The binder covered a largely helical surface of a Eubacteriales phosphopantetheine attachment site, where nonpolar side chains lay among acidic residues and adjoining loops. The binder was an antibody Fv. All structures and outcomes described here were predicted by models, and none was tested experimentally.

Target sequence: MEKQSIIDILTDVKDGIDYENEKNLIDDELLDSFDVVAIVGELDETFDIEITMDDMIPENFNSVDAICALVQKLQEA

Starting Fv: VH: QVQLVQSGAEVKKPGASVKVSCKASGYTSGTYLMHWVRQAPGQGLEWMGYILDEPGKLKYNEKFKGKATMTSDTSASTAYMELSSLRSDDTAVYYCARSNIFYPDFHYWGQGTTVTVSS VL: DIVMTQSPSTLSASVGDRVTITCKASQSVGNSLAWYQQKPGKAPKLLISDASKLQSGVPSRFSGSGSGTEFTLTISSLQPDDFATYFCQQDNLNRLTFGQGTKLEIK

Predicted starting complex, target first:
Amino acid sequence: MEKQSIIDILTDVKDGIDYENEKNLIDDELLDSFDVVAIVGELDETFDIEITMDDMIPENFNSVDAICALVQKLQEA
Amino acid sequence: QVQLVQSGAEVKKPGASVKVSCKASGYTSGTYLMHWVRQAPGQGLEWMGYILDEPGKLKYNEKFKGKATMTSDTSASTAYMELSSLRSDDTAVYYCARSNIFYPDFHYWGQGTTVTVSS
Amino acid sequence: DIVMTQSPSTLSASVGDRVTITCKASQSVGNSLAWYQQKPGKAPKLLISDASKLQSGVPSRFSGSGSGTEFTLTISSLQPDDFATYFCQQDNLNRLTFGQGTKLEIK
């Protein structure tokens, strides 16, 4: 449920990527800095969280699963 | 090509403040961090902090919290750094530099702004 | 804080020499290390990113190596234009730090 909402956000920002299977969204430059800032804005608003610059590291954004884990972590804080 | 152009040299007395500007031109698509770096006369480089214009996220080097204030004006493509309560040891060249949000290599630097604080 | 220590602080060399400048980190920085060249009155210029990635327009006589805590910048055959001050920088976004610099002087 939450994972599909995150995939929908990612797809709205940048389509044409197999988000369910991709593990190198940042490392393979599939998402650029503009994409990531847009995604962060949507995640913050949709999930009522605050992603900080400390959170904006490749490990947190290289896959949908990593993004889901970050969102869940910030929701529990 | 991206260019960062800083405001001109400033001479100030102790206790005053100064606001240095850094205007980006030749803007390419994407989003970047604007960093501030100081270099005291004859000294090395010291990172002061960065600002990400939208959504206005920033980070200060703890040493400069309360001394430096970083802001930006998106419509003018300009970042600002203000120094308060100036002392003689604030005399330095202040650079702006920009990086990617994930990998902070400083490919683009401003020309530097000399701030001289003397009594 | 991650302390970056460069050696030597000053290096005297002649045109044609091979020179090596070392940068040591107080804790591992992985590959997240950059090298800059600075001439008097000028802003620093990025030479090397990610420990070893040569920047566009930088002569191939410059190279970088190392990982973790120890890194080197090498100039294989020194040219007159290479006399400058060199800084390493680790790029942890929580707190970026520079080495104290190495001044490369003509002998």

The prefixes H: and L: mark the binder's heavy and light chains, and target residues carry no prefix. Numbering is sequential along each chain and follows no antibody convention. Each variant was compared with its parent, the best design at that point.

In the starting design, H:F102 of CDR-H3 lay against I26, V36, M56, I57, P58 and F61. Beside it, H:I101 contacted S33 and V36, while H:Y103 rested on P58 and hydrogen-bonded to D27. H:T31 and H:N100 met S33, and H:Y50, H:L52 and H:K57 of CDR-H2 gathered around M53.

The CDR-H3 variant H:I101→V/H:F102→P/H:Y103→R showed reduced predicted binding. It could not be placed reliably on the target, so its contacts were unknown. Proline removed the aromatic ring from a broad hydrophobic patch and would also constrain the loop, a plausible cost that could not be separated from those of the flanking edits.

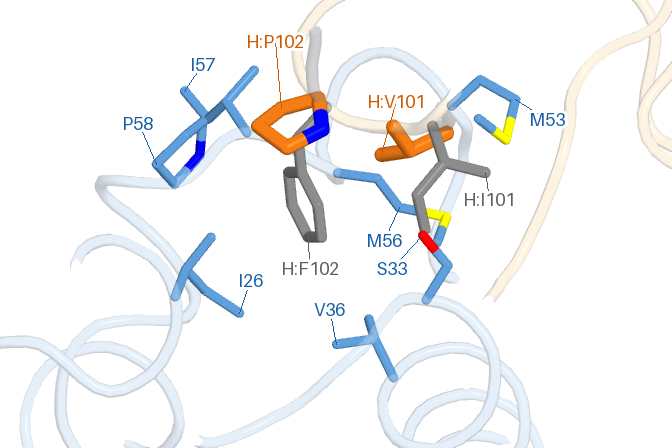
H:F102→P and H:I101→V overlaid on the parent's pose near I26, V36, M56 and I57, with old side chains in gray, new ones in orange and target residues in blue. Dashes in these pictures mark polar contacts in a single prediction; a bond that most other predictions lack is treated as absent in the text.

H:K59→V/H:F102→Y/H:Y103→H was disfavored by the calculation, and no dependable binding geometry emerged. In the parent, H:K59 of CDR-H2 had only grazed D54. Introducing a hydroxyl into the nonpolar surroundings of H:F102 or disturbing the bond from H:Y103 to D27 might have contributed, but neither edit was isolated.

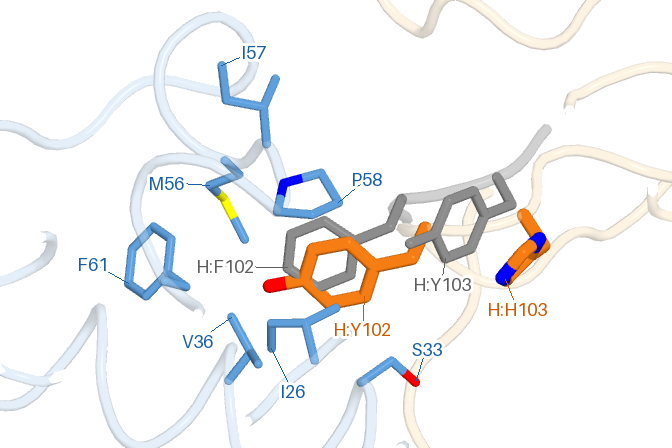
H:F102→Y and H:Y103→H with target residues including I26, V36, P58 and F61.

H:D105→A left predicted binding essentially unchanged. Neither side chain at this CDR-H3 position made lasting contact with the target, and a new contact between H:I101 and M56 brought no evident advantage. The parent was retained.

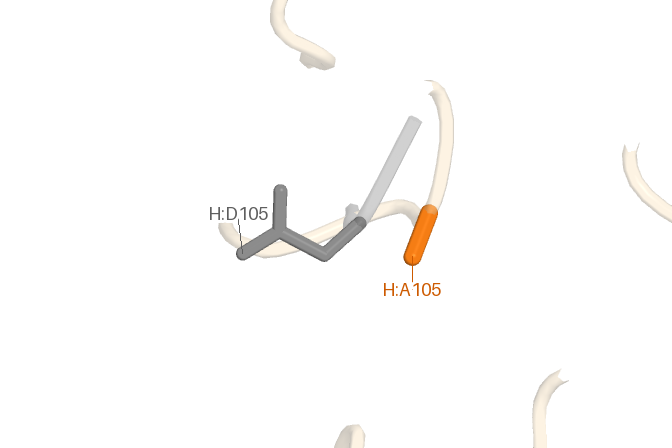
H:D105→A, with no target residue close enough to be drawn.

H:T31→S/H:Y103→T/L:N94→D scored about level with the parent and was not adopted. In CDR-H1, serine contacted V37 where threonine had contacted S33. H:T103 gave up the tyrosine's interactions with D27 and P58, and L:D94 in CDR-L3 lost a marginal approach to D54. Elsewhere, H:I101 gained M56 and H:N100 lost its hydrogen bond to S33. The tolerance of these losses suggested that H:Y103 was not an essential anchor.

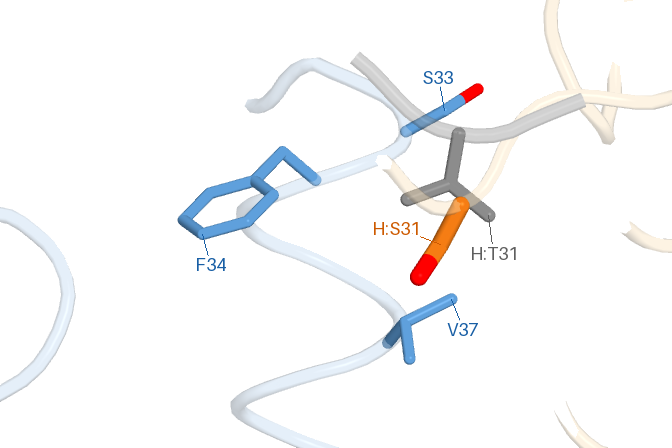
H:T31→S beside S33, F34 and V37.

With L:N94→T, the calculation showed no clear preference, and the parent stood. Threonine, another small polar residue, only brushed D54, as asparagine had. H:I101 again picked up M56.

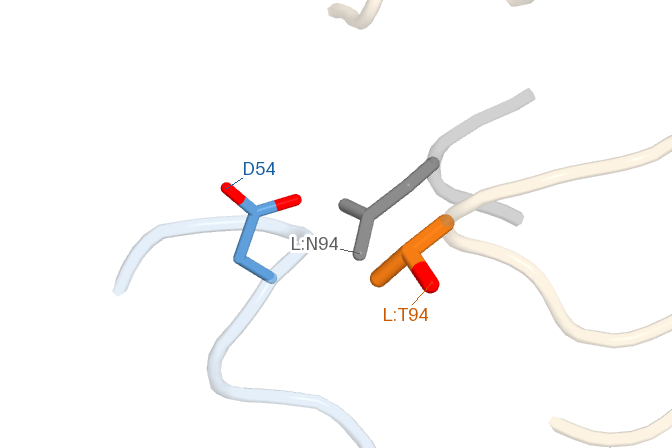
L:N94→T beside D54.

H:Y50→W was inferior by the score. The CDR-H2 tyrosine had lain against M53, whereas the tryptophan variant yielded no trustworthy pose. The larger indole may have been too bulky for the space beside the methionine.

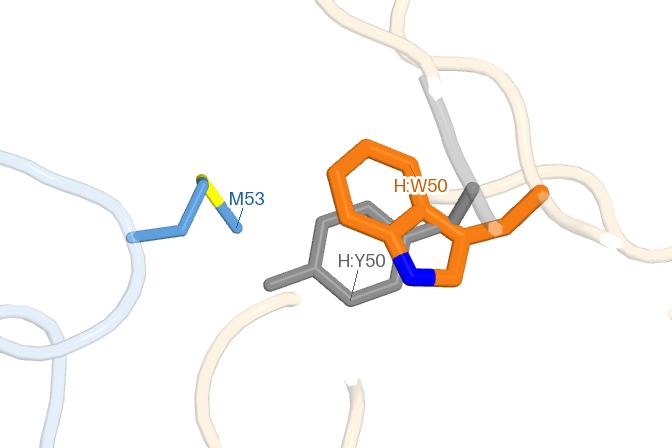
H:Y50→W beside M53.

H:I101→S reduced predicted binding. Isoleucine had covered S33 and V36, and with serine the placement of the Fv became uncertain. This single edit suggested that the position needed nonpolar bulk, either to cover the target helix or to support the neighboring H:F102.

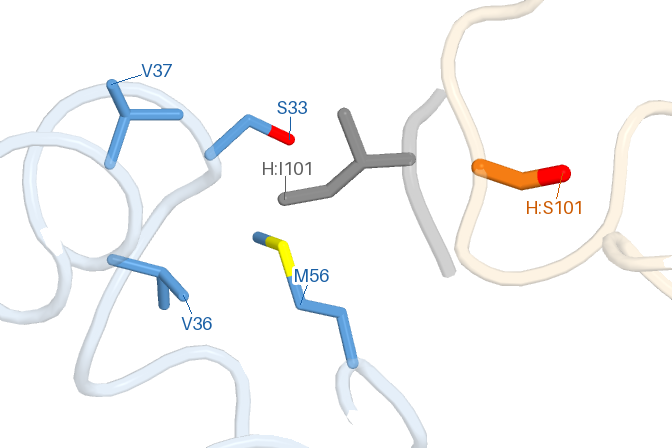
H:I101→S overlaid on the parent's pose, with S33, V36, V37 and M56.

H:P55→L, in CDR-H2, improved predicted binding. Proline had scarcely reached V37, but leucine settled against both V37 and V40, probably because its longer aliphatic side chain could span this hydrophobic helix face. In addition, H:L33 gained contact with M53 and H:K57 formed a salt bridge with D44, although H:N100 lost its bond to S33. This variant became the parent.

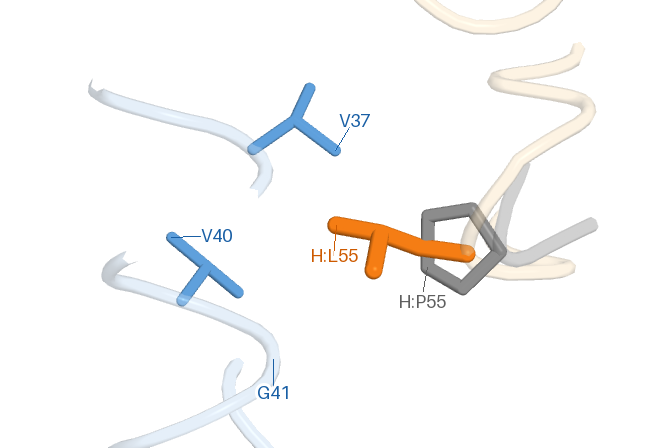
H:P55→L beside V37, V40 and G41.

On that background, H:T31→I/H:F102→L/L:S32→Y made little difference to the score and was not carried forward. H:I31 kept the threonine's backbone hydrogen bond to S33 and its contact with F34, and added V37. H:L102 held most of the phenylalanine's patch but no longer reached F61, while H:I101 gained V36. In CDR-L1, tyrosine skimmed E59 where serine had made no lasting contact. Gains and losses may have offset each other.

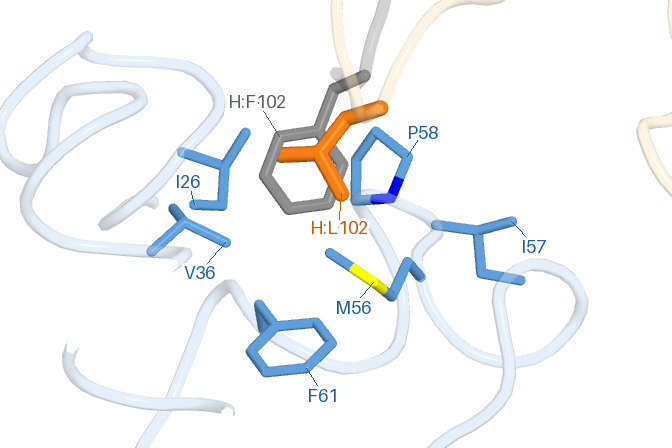
H:F102→L among I26, V36, M56, I57, P58 and F61.

The combination H:T31→V/H:E54→L/L:N92→L was favored by the calculation, and all three edits were kept. H:V31 preserved the backbone bond to S33 and extended its packing from F34 to S33 and V37. Exchanging a hydroxyl for a methyl group plausibly suited this mostly nonpolar spot. H:L54, like the glutamate before it, only grazed V37, though removing a negative charge near an acidic target might have helped. Neither L:N92 nor L:L92 engaged the target, but nearby L:N94 gained a hydrogen bond to the M53 backbone. No single edit could be credited.

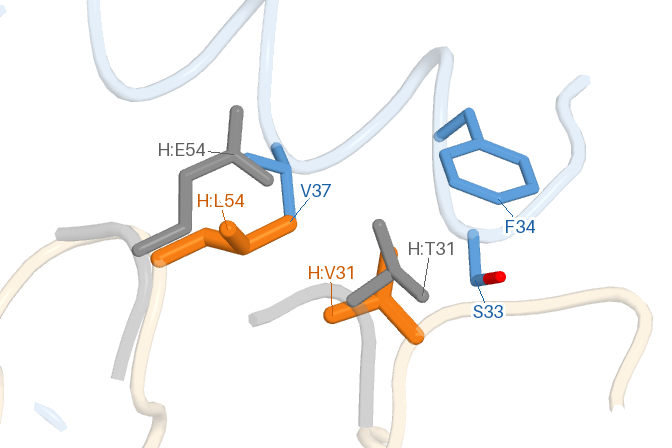
H:T31→V and H:E54→L near S33, F34 and V37.

H:I101→V/H:F102→L/L:S32→Y sharply reduced predicted binding. Valine sat against S33, V37 and M56, which isoleucine had only brushed in this parent, but H:L102 kept just I26, V36 and I57, losing M56, P58 and F61. H:L52 also came away from M53 and M56, and H:K57 from M53. New hydrogen bonds from L:Y32 to E59 and from the L:N94 backbone to D54, together with contact between L:L96 and M53, evidently did not compensate.

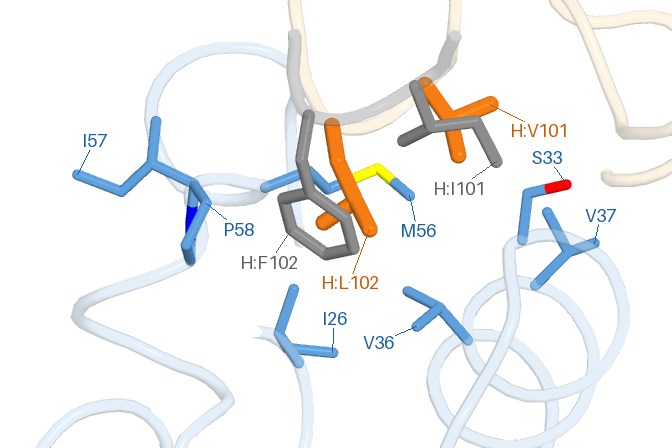
H:F102→L and H:I101→V with target residues including I26, V36, V37, I57 and P58.

H:I101→V/H:F102→L, without the light-chain edit, was far inferior to the parent by the score. Valine made the same contacts as in the preceding variant, while leucine retained only V36. The same CDR-H2 contacts disappeared, although H:Y50 bonded to the M53 backbone and the L:N94 backbone to D54. The decline therefore did not require L:Y32. Because H:L102 had been tolerated beside H:I101 in another background, shrinking both neighbors together may have unseated the loop, although the other differences between those designs could also have mattered.

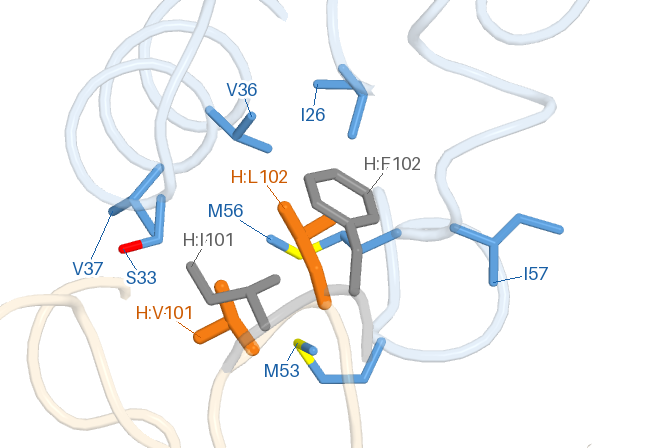
H:F102→L and H:I101→V with target residues including S33, V36, V37, M53 and M56.

H:V31→I/H:L33→F/H:L54→A/L:N94→S was superior by the score and became the parent. H:I31 retained F34, V37 and the backbone bond to S33, though not the packing against that serine. H:F33 replaced leucine against M53, and H:A54 remained marginal to V37. Whereas L:N94 had bonded to the backbones of M53 and M56, serine lay against M53 and hydrogen-bonded to D54 through both backbone and side chain. H:H35 gained M53, H:I101 gained M56 and H:K57 formed a salt bridge with E50.

Aromatic rings pair well with methionine, and a hydroxyl suits a carboxylate, so either change could have contributed. H:L52 lost M53 and M56, and H:K57 lost M53, here as well, which suggested that those losses alone did not explain the two preceding outcomes.

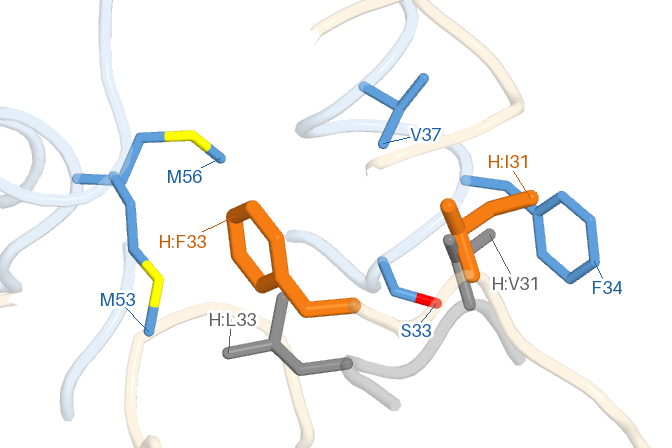
H:V31→I and H:L33→F near S33, F34, V37, M53 and M56.

With H:D53→A/H:H107→D, predicted binding improved, and both edits were carried forward. Neither position, in CDR-H2 and CDR-H3 respectively, made persistent contact with the target before or after. H:K57 gained contact with M56, while H:I31 lost its backbone bond to S33. The contacts did not explain the improvement.

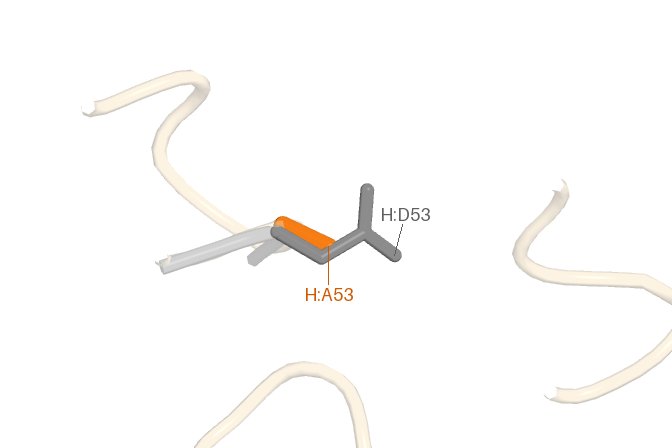
H:D53→A, with no target residue near enough to be shown.

H:D105→A/L:S32→Y was neither clearly favored nor disfavored by the calculation, so the parent was kept. Alanine, like aspartate, made no lasting target contact, and tyrosine reached only the fringe of I57, P58 and E59, which serine had not engaged. H:N100 regained its bond to S33 and H:I101 contacted V36, but H:P104 and L:S94 lost their packing against M53, perhaps an even exchange.

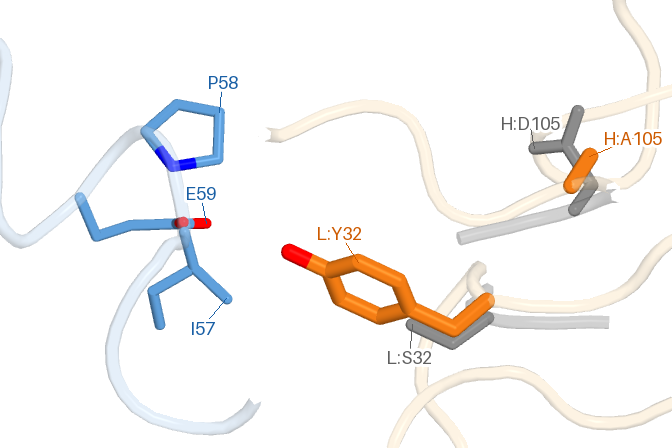
L:S32→Y and H:D105→A with I57, P58 and E59.

The best design overall was thus the variant that introduced H:D53→A/H:H107→D. Relative to the starting Fv, it carried H:T31→I/H:L33→F/H:D53→A/H:E54→A/H:P55→L/H:H107→D/L:N92→L/L:N94→S. Its predicted binding was greatly improved over the start, and its interface was modelled with confidence.

Final Fv: VH: QVQLVQSGAEVKKPGASVKVSCKASGYTSGIYFMHWVRQAPGQGLEWMGYILAALGKLKYNEKFKGKATMTSDTSASTAYMELSSLRSDDTAVYYCARSNIFYPDFDYWGQGTTVTVSS VL: DIVMTQSPSTLSASVGDRVTITCKASQSVGNSLAWYQQKPGKAPKLLISDASKLQSGVPSRFSGSGSGTEFTLTISSLQPDDFATYFCQQDLLSRLTFGQGTKLEIK

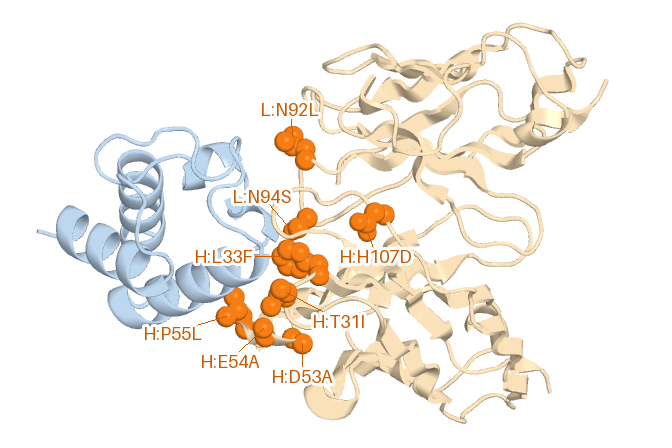
The whole final complex, with the target in pale blue, the binder in pale orange and side chains that differ from the start as orange spheres.

Taken together, the predictions favored a broad hydrophobic interface with polar partners at its rim. At its center, H:F102 covered I26, V36, M56, I57, P58 and F61, with the bulky aliphatic H:I101 alongside on V37 and M56. The helix bearing F34, V37 and V40 suited branched nonpolar residues, namely H:I31 and H:L55, the latter being the only gain isolated by a single edit. M53 was enclosed by the rings of H:F33, H:H35, H:Y50 and H:P104. At the acidic rim, the favored design paired the positive H:K57 with D44 and E50, and the small hydroxyl-bearing L:S94 with D54.

The calculations argued against serine in place of H:I101, tryptophan in place of H:Y50, and shrinking H:I101 and H:F102 together. No variant that replaced H:F102 was favored, and variants that added only glancing light-chain contacts at the edge offered no predicted benefit.